The target is an ENTH domain-containing protein.

Target sequence: MSTFIRRYSRYLNEKAMSYRLVAVDFTKMKRGIDGVMRTMSTEKLIKTLPIIQNQLDALLDFQANPNELTNGVINAAFVLLFKDSIRLFAAYNEGVINLLGED

Starting binder: MSRRRRIRRRLRRLLRRFKRIRRRIARVFRRIFRVIFGSSSSSSEEISRKIEELVEELKSLYEMLKEIFREVEEILAQ

Modelled complex:
Amino acid sequence: MSTFIRRYSRYLNEKAMSYRLVAVDFTKMKRGIDGVMRTMSTEKLIKTLPIIQNQLDALLDFQANPNELTNGVINAAFVLLFKDSIRLFAAYNEGVINLLGED
Amino acid sequence: MSRRRRIRRRLRRLLRRFKRIRRRIARVFRRIFRVIFGSSSSSSEEISRKIEELVEELKSLYEMLKEIFREVEEILAQ
């Protein structure tokens, strides 16, 4: 079995676990100045950011080798993971901005 | 200097550092995007090497973000 498939499954499991904990899909929530992460209370931020970290940890442990990308299913999954990582970093960054009390 | 002003100065330093890291992360994502969607002449081995290098840079920047979060937690716990 490809190490890519094993790592992708690990991310999906972590995403499912995170959703069960907070009932939020961080890749799909509203972003921006009025978004979920920008308007969250400090108390909730302290509890929420580590949950996003768990998903990012799983995603970044995933090292997609382009030589494995000759498989069309694996290539499509890699593109989805890349898009998810962008969205997760955006959510995490908005949370840190809120936590720092940005001006 | 009062405790309140000292804490505020620490948070401003963290915010400046965070903004620098955020810009670097954005640049890394743009480079990954160009490698995945823009490259047509590079070998698959060269593409793989570029992506691996960029992912390692992304990991390093992410660790710096986690350090900032830990520092903020410490300030707020006081």

All structures and effects on binding described here were computational predictions, and none was measured.

## Variant 1: Phe29Leu

Phe29, on the binder's first helix, lay against target Phe82, Ser85, Ile86 and Phe89. Replacing it with leucine was predicted to weaken binding, and the starting design remained the incumbent. The variant could not be placed reliably on the target. A flat ring may fit this largely hydrophobic patch better than a branched chain.

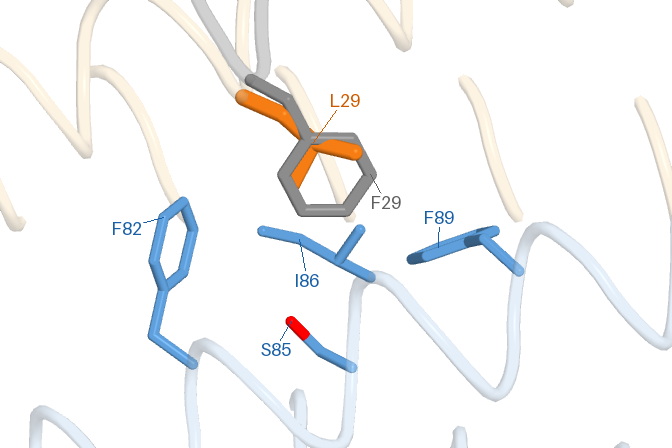
Phe29Leu, with the old side chain in gray, the new one in orange, and target Phe82, Ser85, Ile86 and Phe89 in blue. Only one of the repeated predictions is pictured each time, with dashes for its possible hydrogen bonds; the discussion ignores those that don't recur across predictions.

## Variant 2: Glu45Asp

Glu45, on the binder's second helix, had no consistent target contact. Predicted affinity was lower with aspartate. The new residue found no partner either, and binder Leu15 lost contact with target Glu102. Aspartate's poorer helix propensity may have contributed.

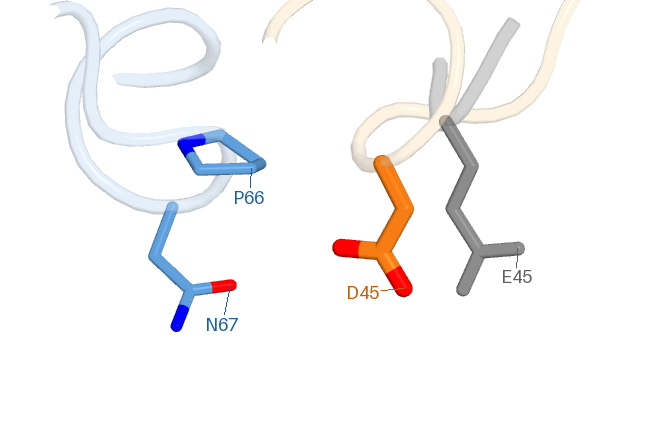
Glu45Asp with target Pro66 and Asn67.

## Variant 3: Glu56Lys

This substitution reversed the charge of binder Glu56, a second-helix residue without a regular target partner. It was predicted to be neutral. Lysine also stayed free of the target, probably explaining the tolerance. Elsewhere, binder Val55 met target Phe62, while binder Leu15 left target Glu102.

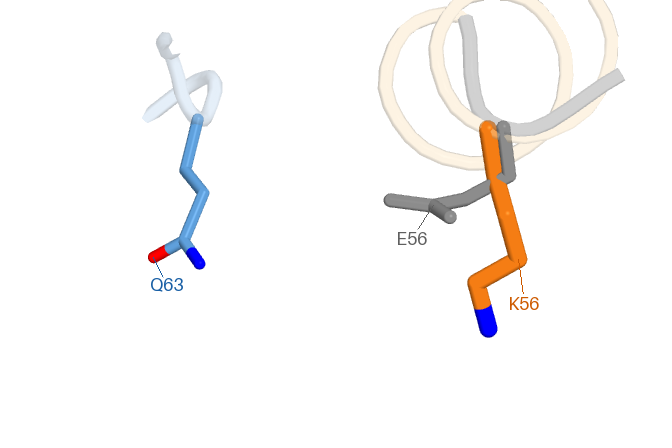
Glu56Lys with target Gln63.

## Variant 4: Ile47Ala

Binder Ile47, on the second helix, made no lasting contact with the target. Trimming it left predicted affinity about the same. Alanine made none either, suggesting that the larger side chain had contributed little.

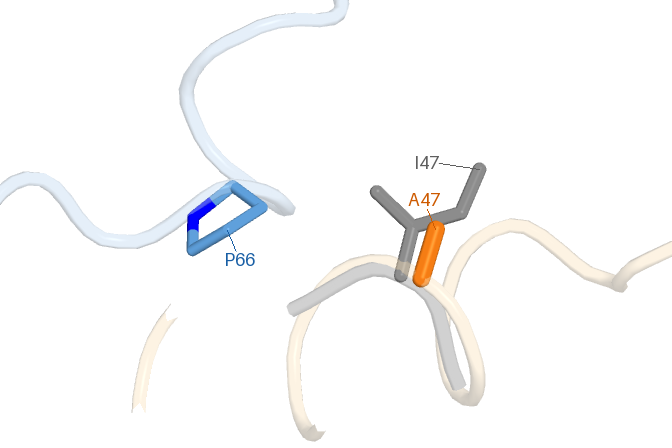
Ile47Ala with target Pro66.

## Variant 5: Phe29Trp/Ser48Gly

Binder Phe29 faced target Phe82, Ser85, Ile86 and Phe89, and second-helix Ser48 touched target Pro66. The double variant was predicted to bind worse, and its placement was uncertain. Tryptophan may have crowded the patch, or glycine may have loosened the helix; their effects could not be separated.

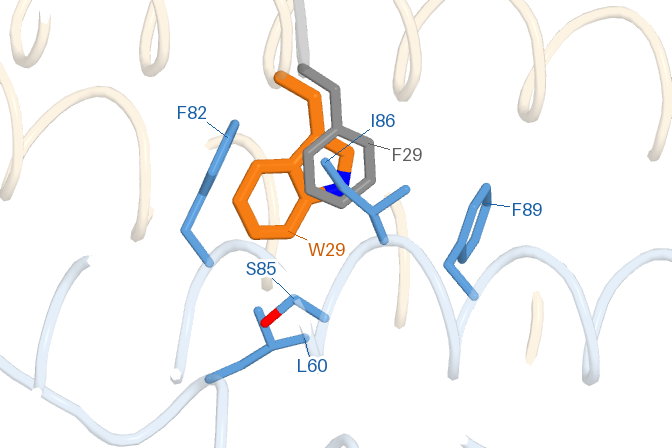
Phe29Trp with target Leu60, Phe82, Ser85, Ile86 and Phe89.

## Variant 6: Leu14Arg/Tyr62Gly

Binder Leu14, on the first helix, only grazed target Leu100. Binder Tyr62, on the second, rested on target Leu56, Leu60 and Phe89 and hydrogen-bonded to Asp57 and the Gln53 backbone. Predicted affinity was far lower for the pair, with no reliable bound arrangement. Removing the well-packed ring seemed the likelier cause, although neither substitution was tested alone.

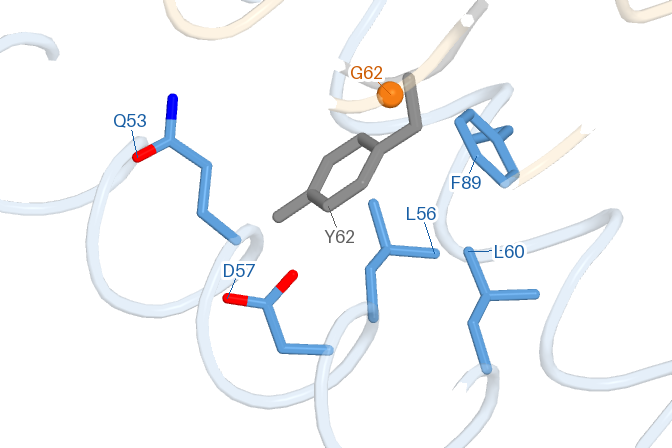
Tyr62Gly with target Gln53, Leu56, Asp57, Leu60 and Phe89.

## Variant 7: Phe29Arg

Arginine replaced binder Phe29 opposite target Phe82, Ser85, Ile86 and Phe89. This was predicted to be strongly deleterious. The new contacts could not be established, but burying a long, charged side chain among mostly nonpolar residues was probably costly.

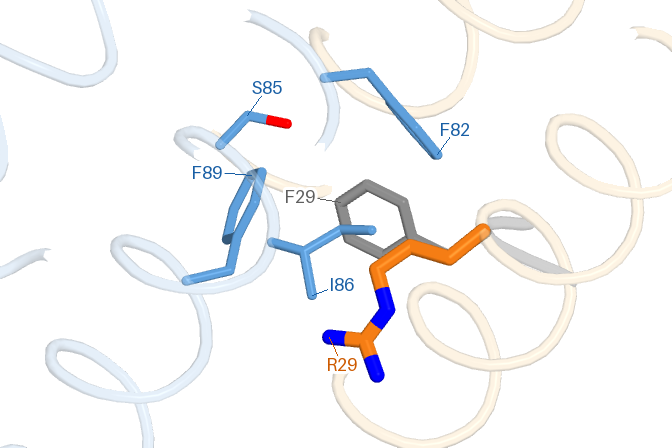
Phe29Arg with target Phe82, Ser85, Ile86 and Phe89.

## Variant 8: Ser44Ala/Tyr62Met

On the binder's second helix, Ser44 brushed target Pro66, while Tyr62 combined hydrophobic packing with hydrogen bonds to target Gln53 and Asp57. The pair was expected neither to help nor to hurt. Ala44 settled against target Pro66, and Met62 kept only target Leu56. Binder Val55 and Leu76 reached target Phe62 and Ile46, respectively, perhaps offsetting losses here and elsewhere. The tyrosine's hydrogen bonds appeared dispensable.

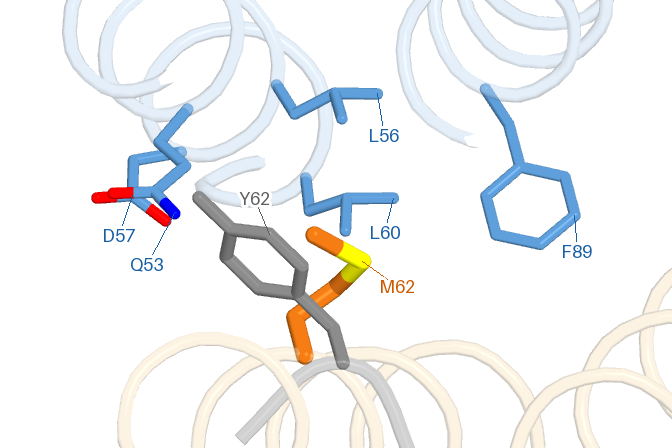
Tyr62Met with target Gln53, Leu56, Asp57, Leu60 and Phe89.

## Variant 9: Phe18Glu

Binder Phe18, on the first helix, covered target Asn93, Val96, Ile97 and Leu100. Glutamate was predicted to weaken binding greatly. No dependable model of the complex emerged, probably because this mostly hydrophobic surface could not compensate a carboxylate for losing its water.

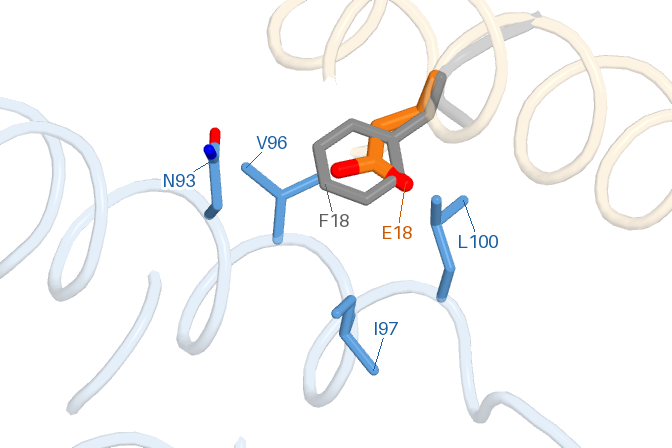
Phe18Glu, overlaid on the incumbent's pose, with target Asn93, Val96, Ile97 and Leu100.

## Variant 10: Phe69Trp

Binder Phe69, late in the second helix, sat against target Leu49, Pro50 and Leu99. Enlarging it was expected to hurt binding. Tryptophan kept those partners and added target Gln53, but binder Lys59 lost its hydrogen bond to the target Leu60 backbone, and binder Leu65 left target Tyr92. The bulkier ring may have shifted the helix.

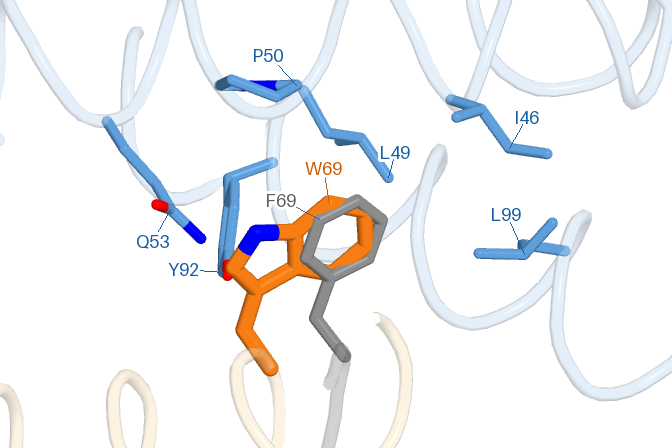
Phe69Trp with target Ile46, Leu49, Pro50, Gln53, Tyr92 and Leu99.

## Variant 11: Ser48Ala/Tyr62Phe

Hydroxyls were removed from binder Ser48, beside target Pro66, and binder Tyr62, hydrogen-bonded to target Gln53 and Asp57. The pair was predicted to strengthen binding and became the incumbent. Ala48 touched target Ala64 as well as Pro66. Binder Phe62 gave up the hydrogen bonds but nestled among target Gln53, Leu56, Leu60, Phe89 and Tyr92. Alanine's preference for helices and easier burial of nonpolar groups were both plausible reasons, and neither substitution could be credited alone.

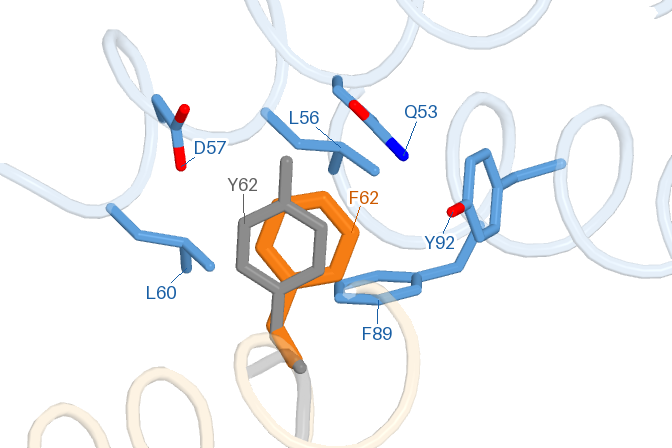
Tyr62Phe with target Gln53, Leu56, Asp57, Leu60, Phe89 and Tyr92.

## Variant 12: Phe18Leu

In the new incumbent, binder Phe18 contacted target Asn93, Val96 and Ile97. Predicted affinity was higher with leucine, which was carried forward. Leu18 retained target Val96 and Ile97, while binder Phe33 gained target Val79 and binder Arg22 lost target Asn93. A smaller hydrophobic side chain may have let the first helix seat better.

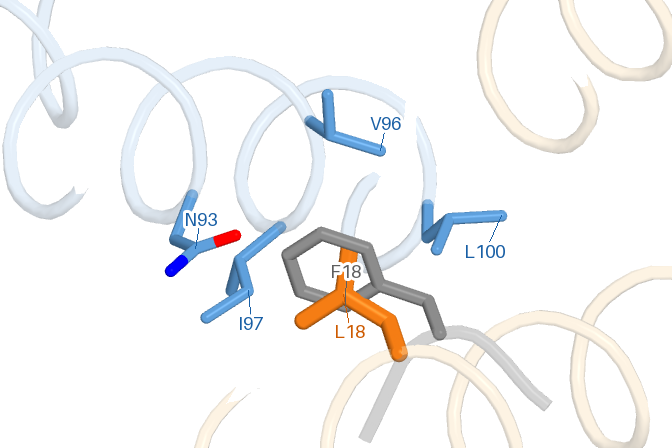
Phe18Leu with target Asn93, Val96, Ile97 and Leu100.

## Variant 13: Phe29His

Binder Phe29 now touched target Ser85, Ile86 and Phe89. Histidine was predicted to be beneficial and joined the incumbent. It kept those neighbours and hydrogen-bonded to Ser85, apparently preserving the fit of a compact ring while satisfying a polar group within the patch. Binder Leu15, Arg22 and Phe33 also picked up target Ile97, Asn93 and Lys83, respectively.

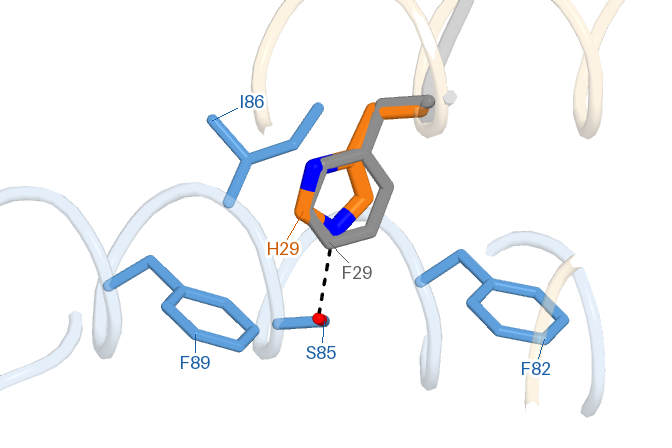
Phe29His with target Phe82, Ser85, Ile86 and Phe89.

## Variant 14: Ile25Thr/Glu52Arg

Binder Ile25, on the first helix, leaned on target Phe89. Binder Glu52, on the second, touched target Gln63 and Ala64 and hydrogen-bonded to the latter's backbone. Predicted binding was essentially unchanged, so the incumbent stayed. Thr25 still met Phe89, and Arg52 packed less but still bonded to the Ala64 backbone, which may have been sufficient.

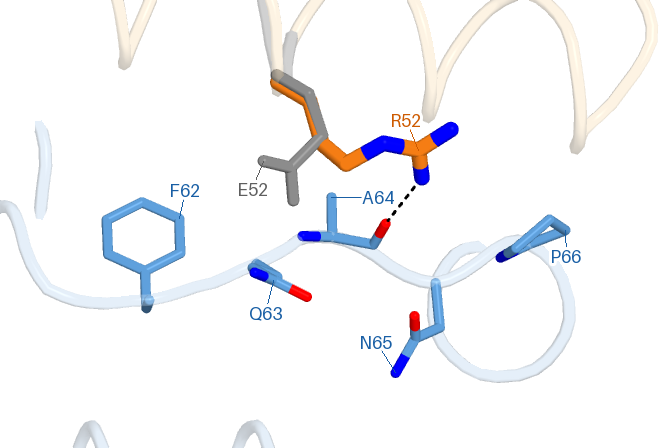
Glu52Arg with target Phe62, Gln63, Ala64, Asn65 and Pro66.

## Variant 15: Leu15Tyr

Binder Leu15, on the first helix, lay against target Ile97 and Leu100. Tyrosine was predicted to be neutral and was not kept. It preserved those contacts and extended to target Glu102, suggesting room at this edge but little reward for filling it.

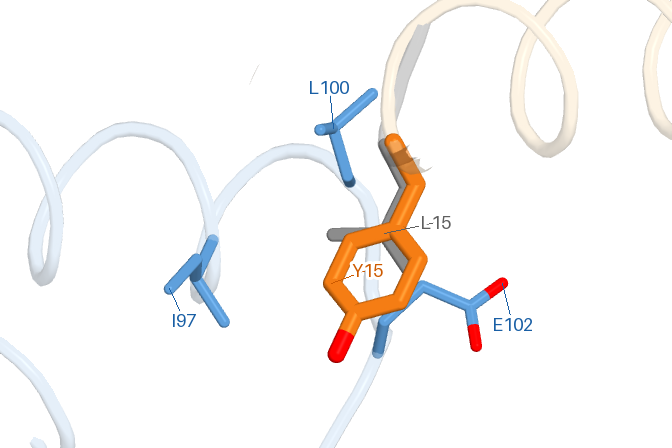
Leu15Tyr with target Ile97, Leu100 and Glu102.

## Variant 16: Ile32Leu/Ile36Leu

Binder Ile32 and Ile36, late in the first helix, both met target Phe82. The variant was predicted to bind about as well as the incumbent, which was retained. Both leucines still reached Phe82 while neighbouring contacts shifted, so hydrophobicity probably mattered more here than branching.

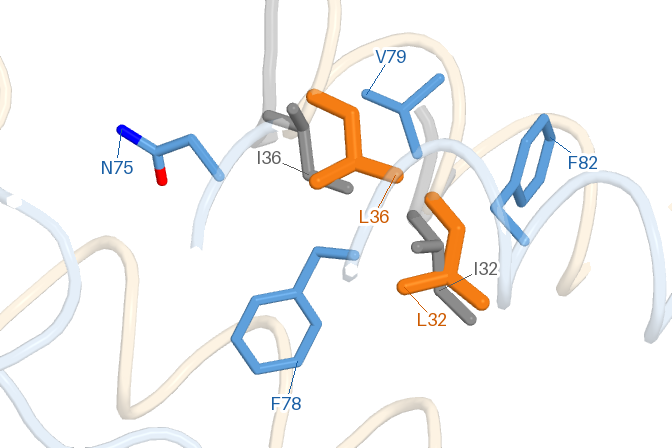
Ile32Leu/Ile36Leu with target Asn75, Phe78, Val79 and Phe82.

## Variant 17: Ser44Ile

In the incumbent, binder Ser44 rested on target Pro66. Isoleucine was predicted to bind far worse and was dropped. Ile44 contacted target Leu69 instead, while binder His29 lost target Phe89 and binder Phe33 lost target Val79 and Phe82. Bulk near the start of the second helix may have levered the first away from its patch.

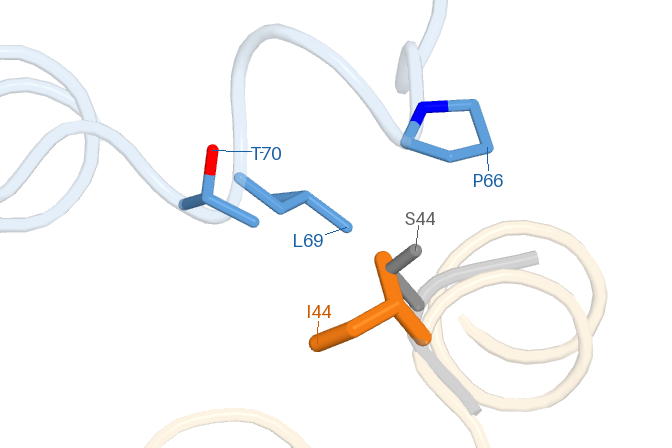
Ser44Ile with target Pro66, Leu69 and Thr70.

## Final design

The best design carried Phe18Leu/Phe29His/Ser48Ala/Tyr62Phe. Its predicted affinity was far higher than that of the starting binder, and its interface was modelled with confidence.

Final binder: MSRRRRIRRRLRRLLRRLKRIRRRIARVHRRIFRVIFGSSSSSSEEIARKIEELVEELKSLFEMLKEIFREVEEILAQ

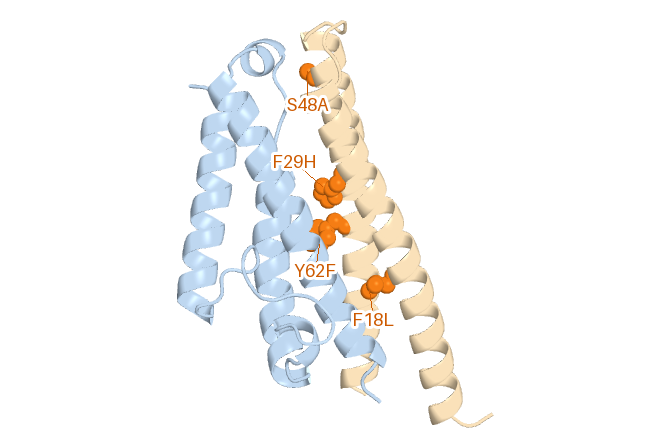
The final complex, with the target in pale blue, the binder in pale orange and the substituted side chains as orange spheres.

The predictions favored two helices presenting a mostly hydrophobic face, with side chains closely matched to the available space. Binder position 18 did best with leucine against target Val96 and Ile97. Position 29 suited a compact ring over target Ile86 and Phe89, preferably histidine bonding to Ser85. Phenylalanine at binder position 62, among target Leu56, Leu60, Phe89 and Tyr92, was favored together with alanine at binder position 48, beside target Ala64 and Pro66. At binder position 69, phenylalanine suited target Leu49, Pro50 and Leu99 better than tryptophan did.

Binder positions 15, 25, 32, 36, 47, 52 and 56 tolerated the substitutions tried. The predictions most strongly disfavored glutamate at 18, arginine at 29, bulky isoleucine at 44, and glycine at 62 combined with arginine at 14. Leucine at 29, aspartate at 45 and Phe29Trp/Ser48Gly were also expected to hurt.